Designing a nanobody against a DUF4412 domain-containing protein

A glutamate on one strand of the target, a DUF4412 domain-containing protein from Bacteroidota, meets a lysine, a tyrosine and the backbone of the starting nanobody. The rest of the site is mostly strands, where tyrosines mix with nonpolar and charged side chains.

The target sequence is: MKKYFFLFALALPLSLWAQYLLPNEEIIYSFETKAGKKMTLVKDKQDEYIQYRFGSKNHVDMEFPAERTKDSWKKFKYKSYMRGGGKQNAAMELNYLTFTNKGYQYQLYKTYYAEDGSYNTGITVTDSKGKETEIPGIYKTIKGCICNLEESALIEKEDTGL

The starting binder is: QLQLVESGGGLVQAGGSLRLSCTASGFDLIMGWFRQGPGKEREFVASIDIMRDKTYYADSVKGRFTISRDNAKNTLYLQMNSLKSEDTAVYYCAASPRGVGVGPTKESDFAYWGKGTRVTVSS

The two are predicted to dock like this:
């Protein structure tokens, strides 16, 4: 019994440099970037809001949207495509989540291409002039899935045209 | 594997217009046009990223060229307006069944290439 209280007190500092999670929230999707940052997409367990978070261990750089309201769901667009493999074409599974903040477009991606066996995650950021910057994620650090948004009635779904 | 067949090249006067077509035999997530002028290296012209629903253009063709795609026919188009003599080149269709993280503007982004169609712009 005495040792458990000792170890519990030492665990608190480690949680301070991780991105926060409120008691009413669950993680939809998260990953660490190759540049040492973390992306976390969360929702309220009762679906009252969704929020994107990005930052380092000591600083949250961005939260979107800032307001934790039902309207937050309307700020995002979800797009997906899945094709099973066959004689003609290799399998693929593609998932994207897109929003615009202060003139910048952000696109979270999680993709699988059987043709070359590649698994990818990250963020593409497009500025107001159309210049794109990729923030590549470390695939093995993924928790959850963007695909869980497929069942949501609250988020806008875009047609891929495929 | 994926086959790409370009058509629509020819001789046209400066200031004129031409429409190139590229028919693909398979599935593509990115498609584009490159060109190689006499004595020059092949250079990027325009591309489309289907999943991101975005188009990209070389600065030299912005406002004059329009890339588009008919997904049902798996056909890529390049509408070329206000043609200049420096647009004279062999135009290549390029494609890849894989997406990329940023705009597909480099040769290394594309896995498959057509044989090209010649465009000659006369003064």
């Amino acid at each position: 019994m005495k040792k458990y209280f000792f170890l519990f007190a030492l665990a608190l500092p480690l949680s301070l440099w991780a991105q926060y999670l409120l008691p009413n929230e669950e993680i939809i999707y998260s990953f660490e970037t190759k540049a040492g940052k973390k992306m976390t997409l969360v929702k309220d367990k009762q679906d009252e809001y969704i929020q994107y978070r990005f930052g380092s261990k000591n600083h949250v750089d961005m939260e979107f949207p800032a307001e934790r309201t039902k309207d937050s769901w309307k700020k995002f667009k979800y797009k997906s495509y899945m094709r099973g493999g066959g004689k003609q074409n290799a399998a693929m599974e593609l998932n994207y989540l897109t929003f615009t903040n202060k003139g910048y477009q952000y696109q979270l991606y999680k993709t699988y291409y059987a043709e070359d066996g590649s698994y990818n995650t990250g963020i593409t950021v497009t500025d107001s002039k159309g210049k794109e910057t990729e923030i590549p994620g470390i695939y093995k650090t993924i928790k959850g899935c963007i695909c869980n948004l497929e069942e949501s009635a609250l988020i806008e779904k875009e047609d891929t045209g495929l | 594997q994926l086959q790409l067949v370009e058509s629509g090249g020819g001789l046209v006067q400066a200031g004129g217009s031409l429409r190139l077509s590229c028919t693909a035999s398979g599935f593509d997530l990115i498609m584009g046009w490159f060109r190689q002028g006499p004595g020059k290296e092949r250079e990027f012209v325009a591309s489309i990223d289907i999943m991101r629903d975005k188009t990209y253009y070389a600065d030299s063709v912005k406002g004059r060229f329009t890339i588009s795609r008919d997904n049902a026919k798996n056909t890529l188009y390049l509408q070329m307006n206000s043609l200049k003599s420096e647009d004279t080149a062999v135009y290549y269709c390029a494609a890849s069944p894989r997406g990329v993280g940023v705009g597909p503007t480099k040769e290394s982004d594309f896995a498959y290439w057509g044989k090209g169609t010649r465009v000659t712009v006369s003064s």

All structures here are generated by a model, and the effects on binding are predicted from them rather than measured. Numbering runs sequentially along each chain and follows no antibody scheme. Each variant makes replacements in the current lead, meaning the best binder so far.

Binder R52 lies against target Q107 and hydrogen bonds to it. Does R52G make the association less stable? Yes, it is predicted to, and the start remains the lead. The variant cannot be placed reliably on the target, so its contacts are unknown. Glycine probably gives up the arginine's polar reach and may also loosen the loop.

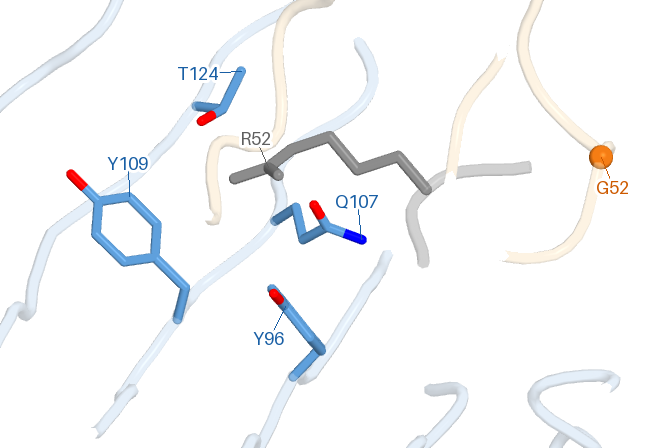
R52G is laid onto the earlier design's pose, with the old side chain gray, the new residue orange, and target Y96, Q107, Y109 and T124 blue. The close-ups each come from a single predicted structure, whose polar contacts are dashed; a bond that most other predictions lack is treated as absent in the text.

Binder G101 makes a backbone hydrogen bond to target T124. Would you agree that G101P gives a better binder? The prediction agrees by a wide margin, and this becomes the current lead. Proline keeps the bond and rests its ring against target Y109 and E134. Binder D28 gains a hydrogen bond to target N89 and binder R52 a salt bridge to target E132, though binder L29 leaves target L94. The ring likely covers surface that glycine leaves bare.

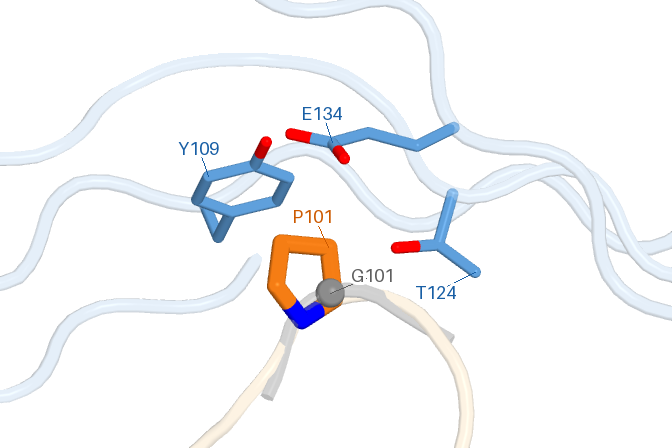
G101P is shown with target Y109, T124 and E134.

Binder G99 bonds through its backbone to target Y113. Is G99A an improvement on the current lead? No, it is a predicted step backward, so glycine stays. Alanine touches Y113, but the backbone bond disappears, as does the bond from binder D28 to target N89. A methyl group's contact seems too little to repay those losses.

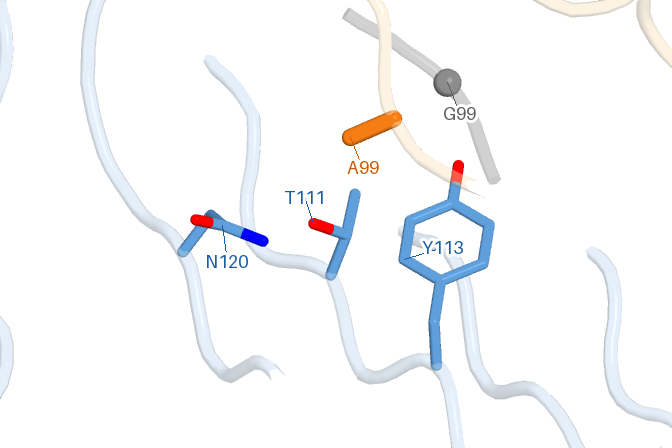
G99A is shown with target T111, Y113 and N120.

Binder D28 has a salt bridge to target R83 and a hydrogen bond to target N89. True or false: D28T changes binding very little? False; predicted binding improves, and threonine is carried forward. It only grazes target L162, but its neighbors rearrange. Binder F27 trades backbone bonds to R83 and N89 for packing against target Y81 and M92, while binder L29 shifts from Y81 to target L94. Better nonpolar contact next door may outweigh the polar bonds given up.

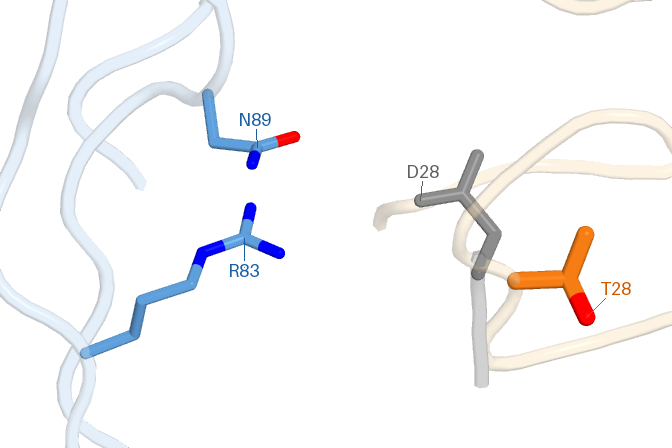
D28T is shown with target R83 and N89.

Binder M51 sits among target K79, Y81, L94, Y96, T160 and L162, with a backbone bond to K79. Does M51F destabilize the association? No, computed stability is about the same, and the lead keeps methionine. Phenylalanine retains those contacts and adds target S80, while binder R52 reaches Y96. Methionine apparently fills this largely nonpolar patch well enough already.

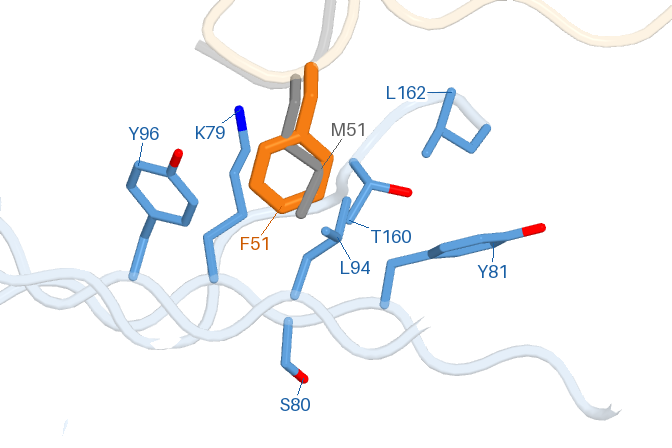
M51F is shown with target K79, S80, Y81, L94, Y96, T160 and L162.

Binder F27 rests against target Y81, R83, M92 and L162. Suppose someone claims that F27V binds better: should you agree? No, it is predicted to bind worse and is set aside. Valine only skims target Y81, R83, N89 and L162, and binder R52 and K54 lose hydrogen bonds farther off. A short, branched side chain probably cannot span the surface that the ring covers.

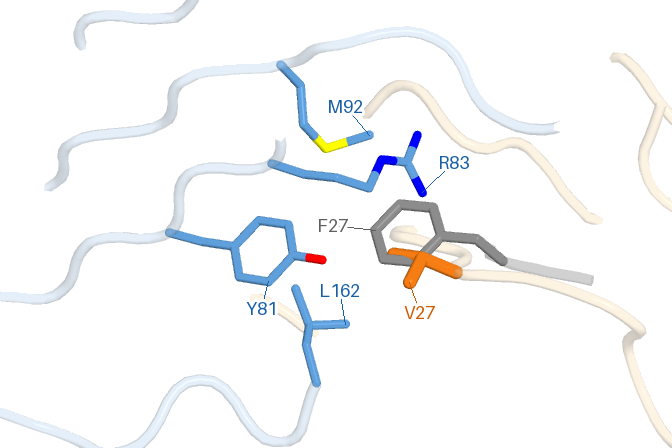
F27V is shown with target Y81, R83, M92 and L162.

Binder P97 brushes target M92, Y113 and E115, binder V102 presses against target E132 and E134, and binder Y112 just reaches E115. Do P97L, V102N and Y112H together improve on the current lead? No, modelled binding slips, and none is kept. Leucine remains peripheral, asparagine hardly meets the glutamates, and histidine finds no lasting partner. Weaker packing at 102 is a plausible cause, but the replacements cannot be judged separately.

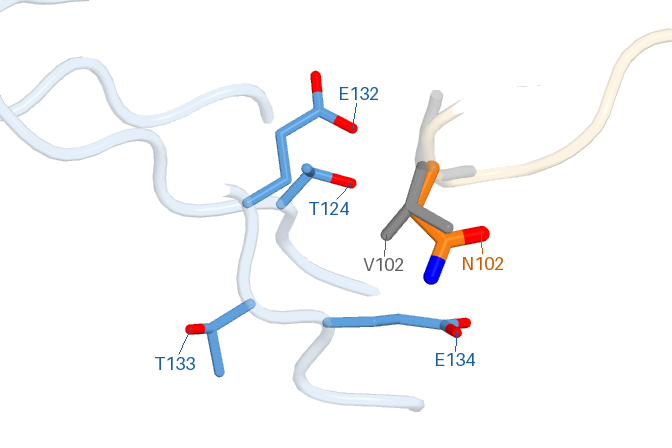
V102N is shown with target T124, E132, T133 and E134.

Binder M51 still occupies the patch around target Y81, L94 and Y96, next to K79. Is it true that M51E makes little difference? No, predicted binding deteriorates sharply, and methionine stays. No dependable bound arrangement emerges. Burying a carboxylate among nonpolar groups is likely costly, even with a lysine nearby.

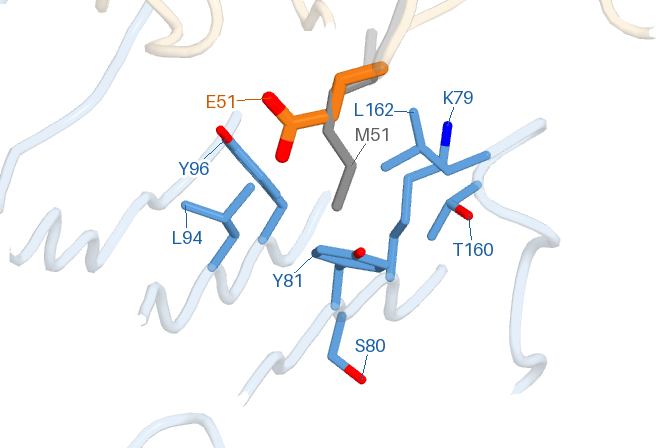
M51E is laid onto the earlier design's pose beside target K79, Y81, L94, Y96 and L162.

Binder T28 grazes target L162, binder P97 brushes target M92, Y113 and E115, and binder G99 has its backbone bond to Y113. Do T28V, P97M and G99V together make the association less stable? No, it is predicted to become more stable, and all three enter the current lead. V28 and M97 make only light contact, whereas V99 reaches target L94 and keeps the bond that alanine lost earlier. Binder R98 also gains a hydrogen bond to target S118. Valine's reach at 99 is an appealing explanation, though this variant does not isolate it.

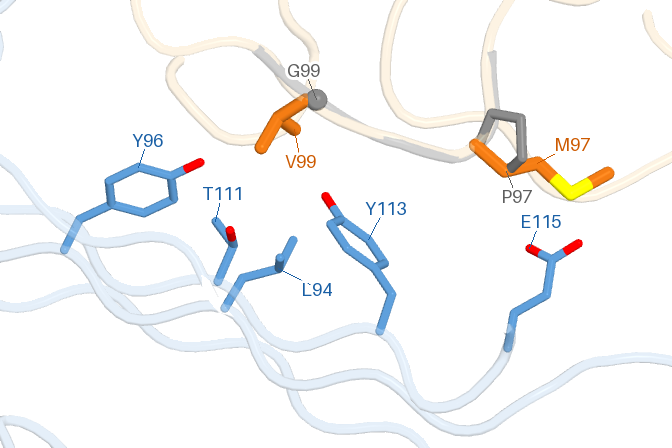
G99V and P97M are shown with target L94, Y96, T111, Y113 and E115.

Binder M51 now touches target S80 along with its earlier partners. Would you agree that M51W makes a better binder? The prediction puts it about equal, so the lead is unchanged. Tryptophan meets the same residues, while binder I50 loses target L162 and binder V99 loses target L94. The patch seems to accept a large ring, perhaps at some expense to neighboring contacts.

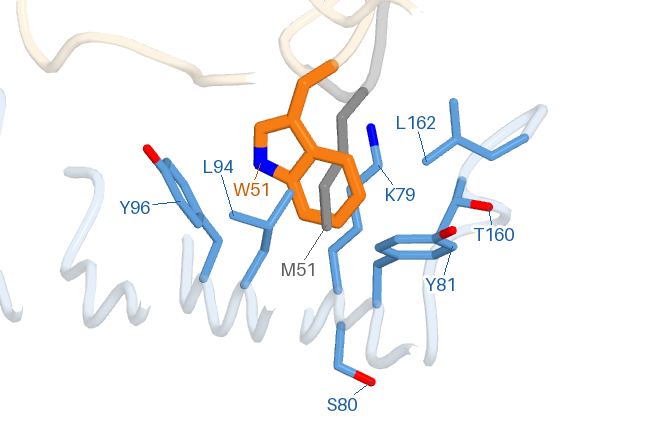
M51W is shown with target K79, S80, Y81, L94, Y96, T160 and L162.

With binder M51 in its patch, binder V99 contacts target L94 and Y113, and binder V102 lies along target E132, T133 and E134. Is combining M51F, V99A and V102L an improvement? No, it is a large predicted step backward and is dropped. Phenylalanine preserves the contacts at 51 and alanine keeps the backbone bond, but alanine loses L94 and leucine loses T133. Since M51F alone is about neutral in an earlier lead, suspicion falls on the other two.

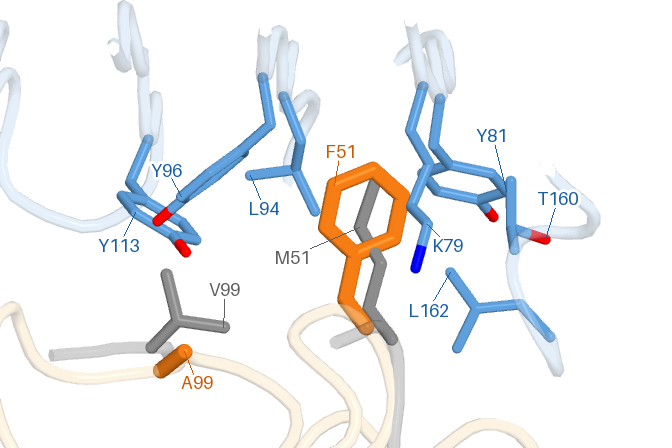
M51F and V99A are shown with target K79, Y81, L94, Y96 and Y113.

Binder P101 rests against target Y109 and E134 and bonds to target T124. True or false: going back with P101G changes little? False; computed binding falls steeply, and proline stays. Glycine keeps only the backbone bond. Binder R98 also loses its salt bridge to target E115, and binder V99 leaves target L94, suggesting that the side chain at 101 helps seat the whole loop.

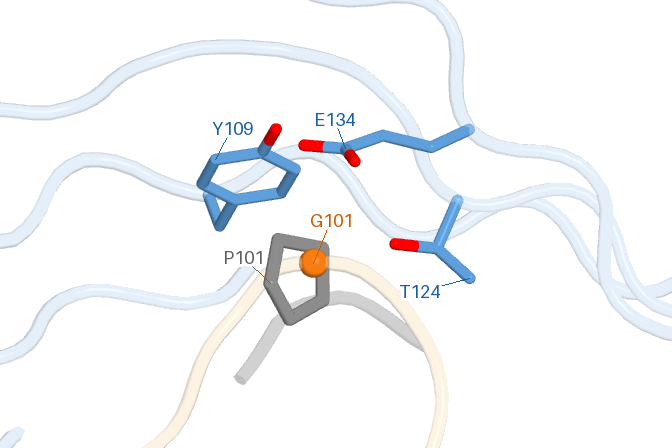
P101G is shown with target Y109, T124 and E134.

Consider the same binder proline, still against target Y109 and E134. Does P101H make the association less stable? No, predicted stability is much the same, and the lead retains proline. Histidine reproduces both the packing and the backbone bond to target T124. This suggests that covering the surface matters more than proline's particular rigidity.

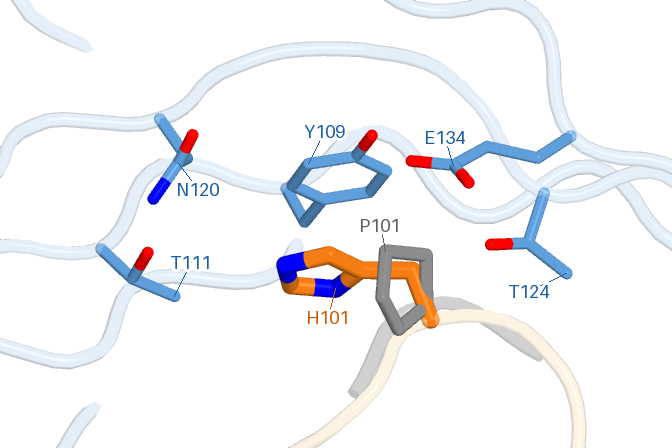
P101H is shown with target Y109, T111, N120, T124 and E134.

Binder R98 lies against target Y113, forms salt bridges with target E115 and D116, and bonds to target S118. Binder P101 and G103 make backbone bonds to target T124 and E132, respectively. Would you accept that R98M, P101L and G103R together bind better? The prediction is far worse binding, and none is adopted. Methionine stays in contact but cannot pair charges. Leucine touches target Y109 and N120 but loses T124 and E134, and the new arginine hardly reaches E132. Losing polar bonds all along the loop probably explains the drop, with no single replacement clearly to blame.

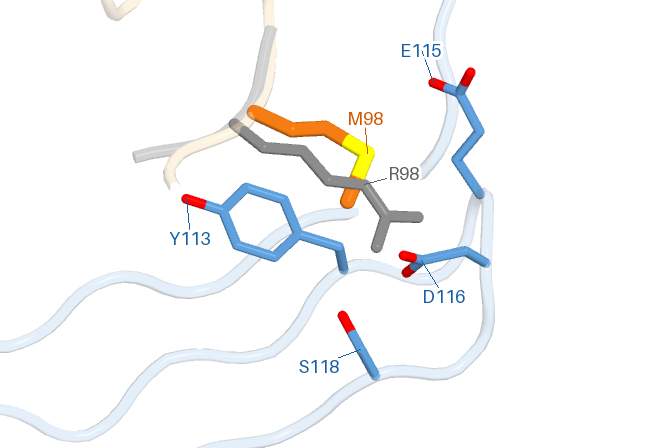
R98M is shown with target Y113, E115, D116 and S118.

Binder M51 fills the patch by target Y81, binder M97 skims target M92 and Y113, and binder V99 reaches target L94. Do M51F, M97P and V99A improve on the current lead? No, they are a predicted step backward, and the lead holds. Contacts at 51 and 97 are unchanged, while alanine keeps its bond to Y113 but again loses L94. That points toward a role for valine at 99 without proving it.

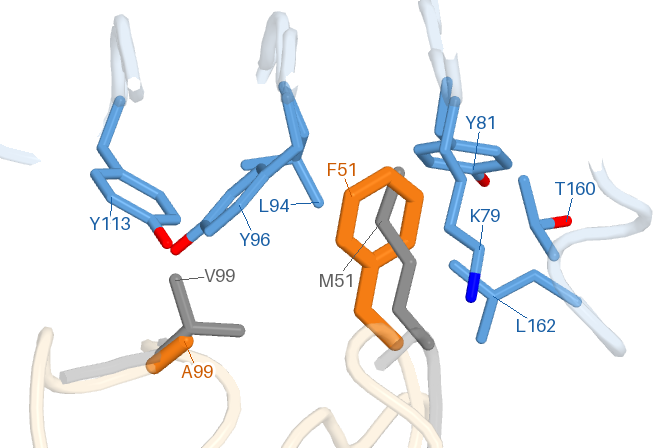
M51F and V99A are shown with target Y81, L94, Y96, Y113 and L162.

Binder Y56 leans on target E132 and hydrogen bonds to it. Is it true that Y56N leaves binding nearly unchanged? No, modelled binding deteriorates greatly, so tyrosine stays. Asparagine has no consistent partner, presumably because it is too short. The nearby loop also shifts: the backbone bond to target K79 passes from binder M51 to I50, and binder D53 pairs with K79 but approaches the like-charged target E158.

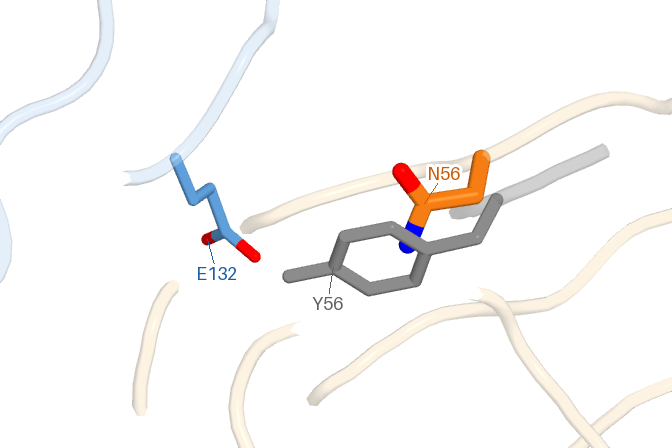
Y56N is shown with target E132.

Binder I50 touches target L162, binder P101 meets target Y109 and E134, and binder V102 runs along target E132 to E134. Do I50Y, P101D and V102D destabilize the association? Yes, severely in the prediction, and they are discarded. The pose is too uncertain for contacts to explain why. Repulsion between the aspartates and the target's glutamates is plausible, as is crowding by the tyrosine.

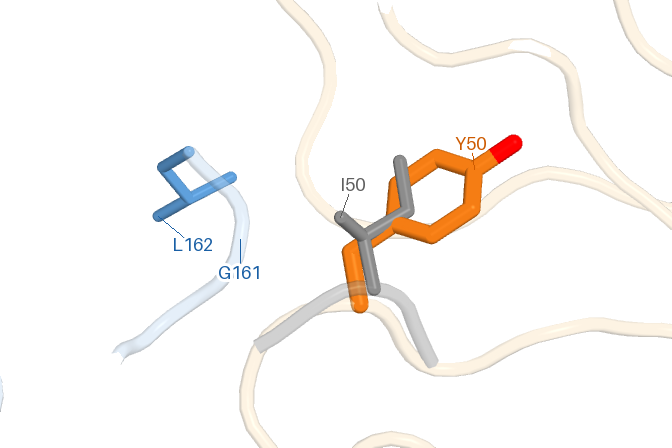
I50Y is laid onto the earlier design's pose beside target G161 and L162.

Binder F27 covers target Y81, R83 and M92, binder D53 just reaches target K79, and binder V102 spans target E132 to E134. Would you agree that F27M, D53K and V102T give a better binder? The variant is expected to bind worse, and the lead is unchanged. Lysine bonds to the backbone of target D159, but methionine loses R83, threonine loses T133, and binder V99 leaves target L94. The combined loss of packing may outweigh the new bond.

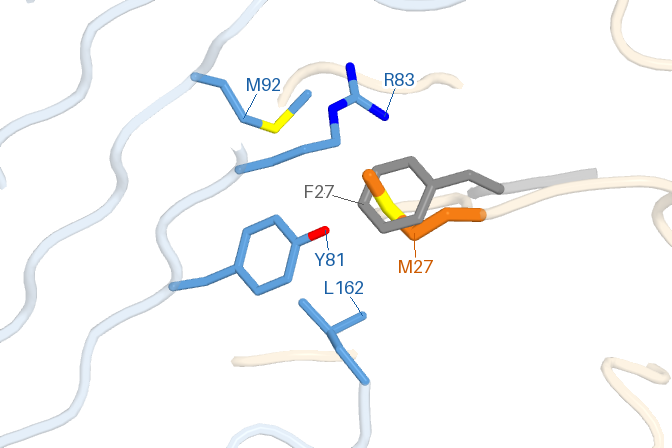
F27M is shown with target Y81, R83, M92 and L162.

The best design of the series differs from the start by D28V, P97M, G99V and G101P. It is predicted to bind far better than the start, and its interface is modelled with confidence.

Its sequence is: QLQLVESGGGLVQAGGSLRLSCTASGFVLIMGWFRQGPGKEREFVASIDIMRDKTYYADSVKGRFTISRDNAKNTLYLQMNSLKSEDTAVYYCAASMRVVPVGPTKESDFAYWGKGTRVTVSS

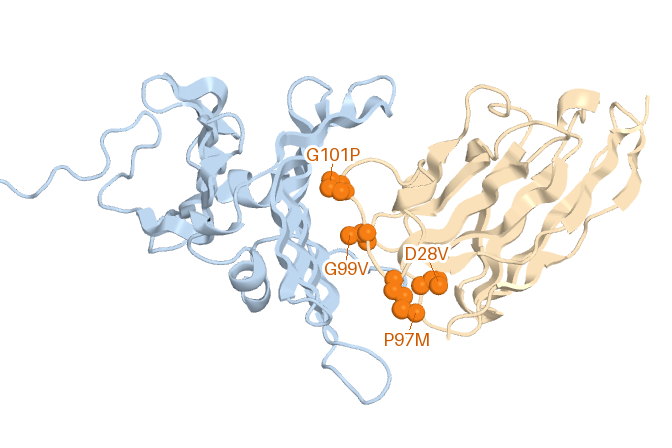
The final complex is shown with the target pale blue, the binder pale orange, and the side chains that differ from the start as orange spheres.

What, then, does this target want? The predictions favor nonpolar cover over its strands. At binder position 101, that means proline or histidine against target Y109 and E134. At 27, phenylalanine suits target Y81, R83 and M92. At 51, methionine, phenylalanine and tryptophan serve about equally around target Y81, L94 and Y96. Valines at 99 and 102 also appear favored, although that evidence comes from combined replacements. Positions 28 and 97 make little contact in the best design, yet threonine outranks aspartate at 28, perhaps through its neighbors.

The predictions also favor keeping long polar side chains, with binder R52 at target Q107 and E132 and binder Y56 at E132. Less directly, they support binder R98 near target E115 and D116, and the backbone bonds from binder 99, 101 and 103. They disfavor glycine at 52 or 101, alanine at 99, short side chains at 27 or 56, and negative charge at 51 and probably at 101 and 102.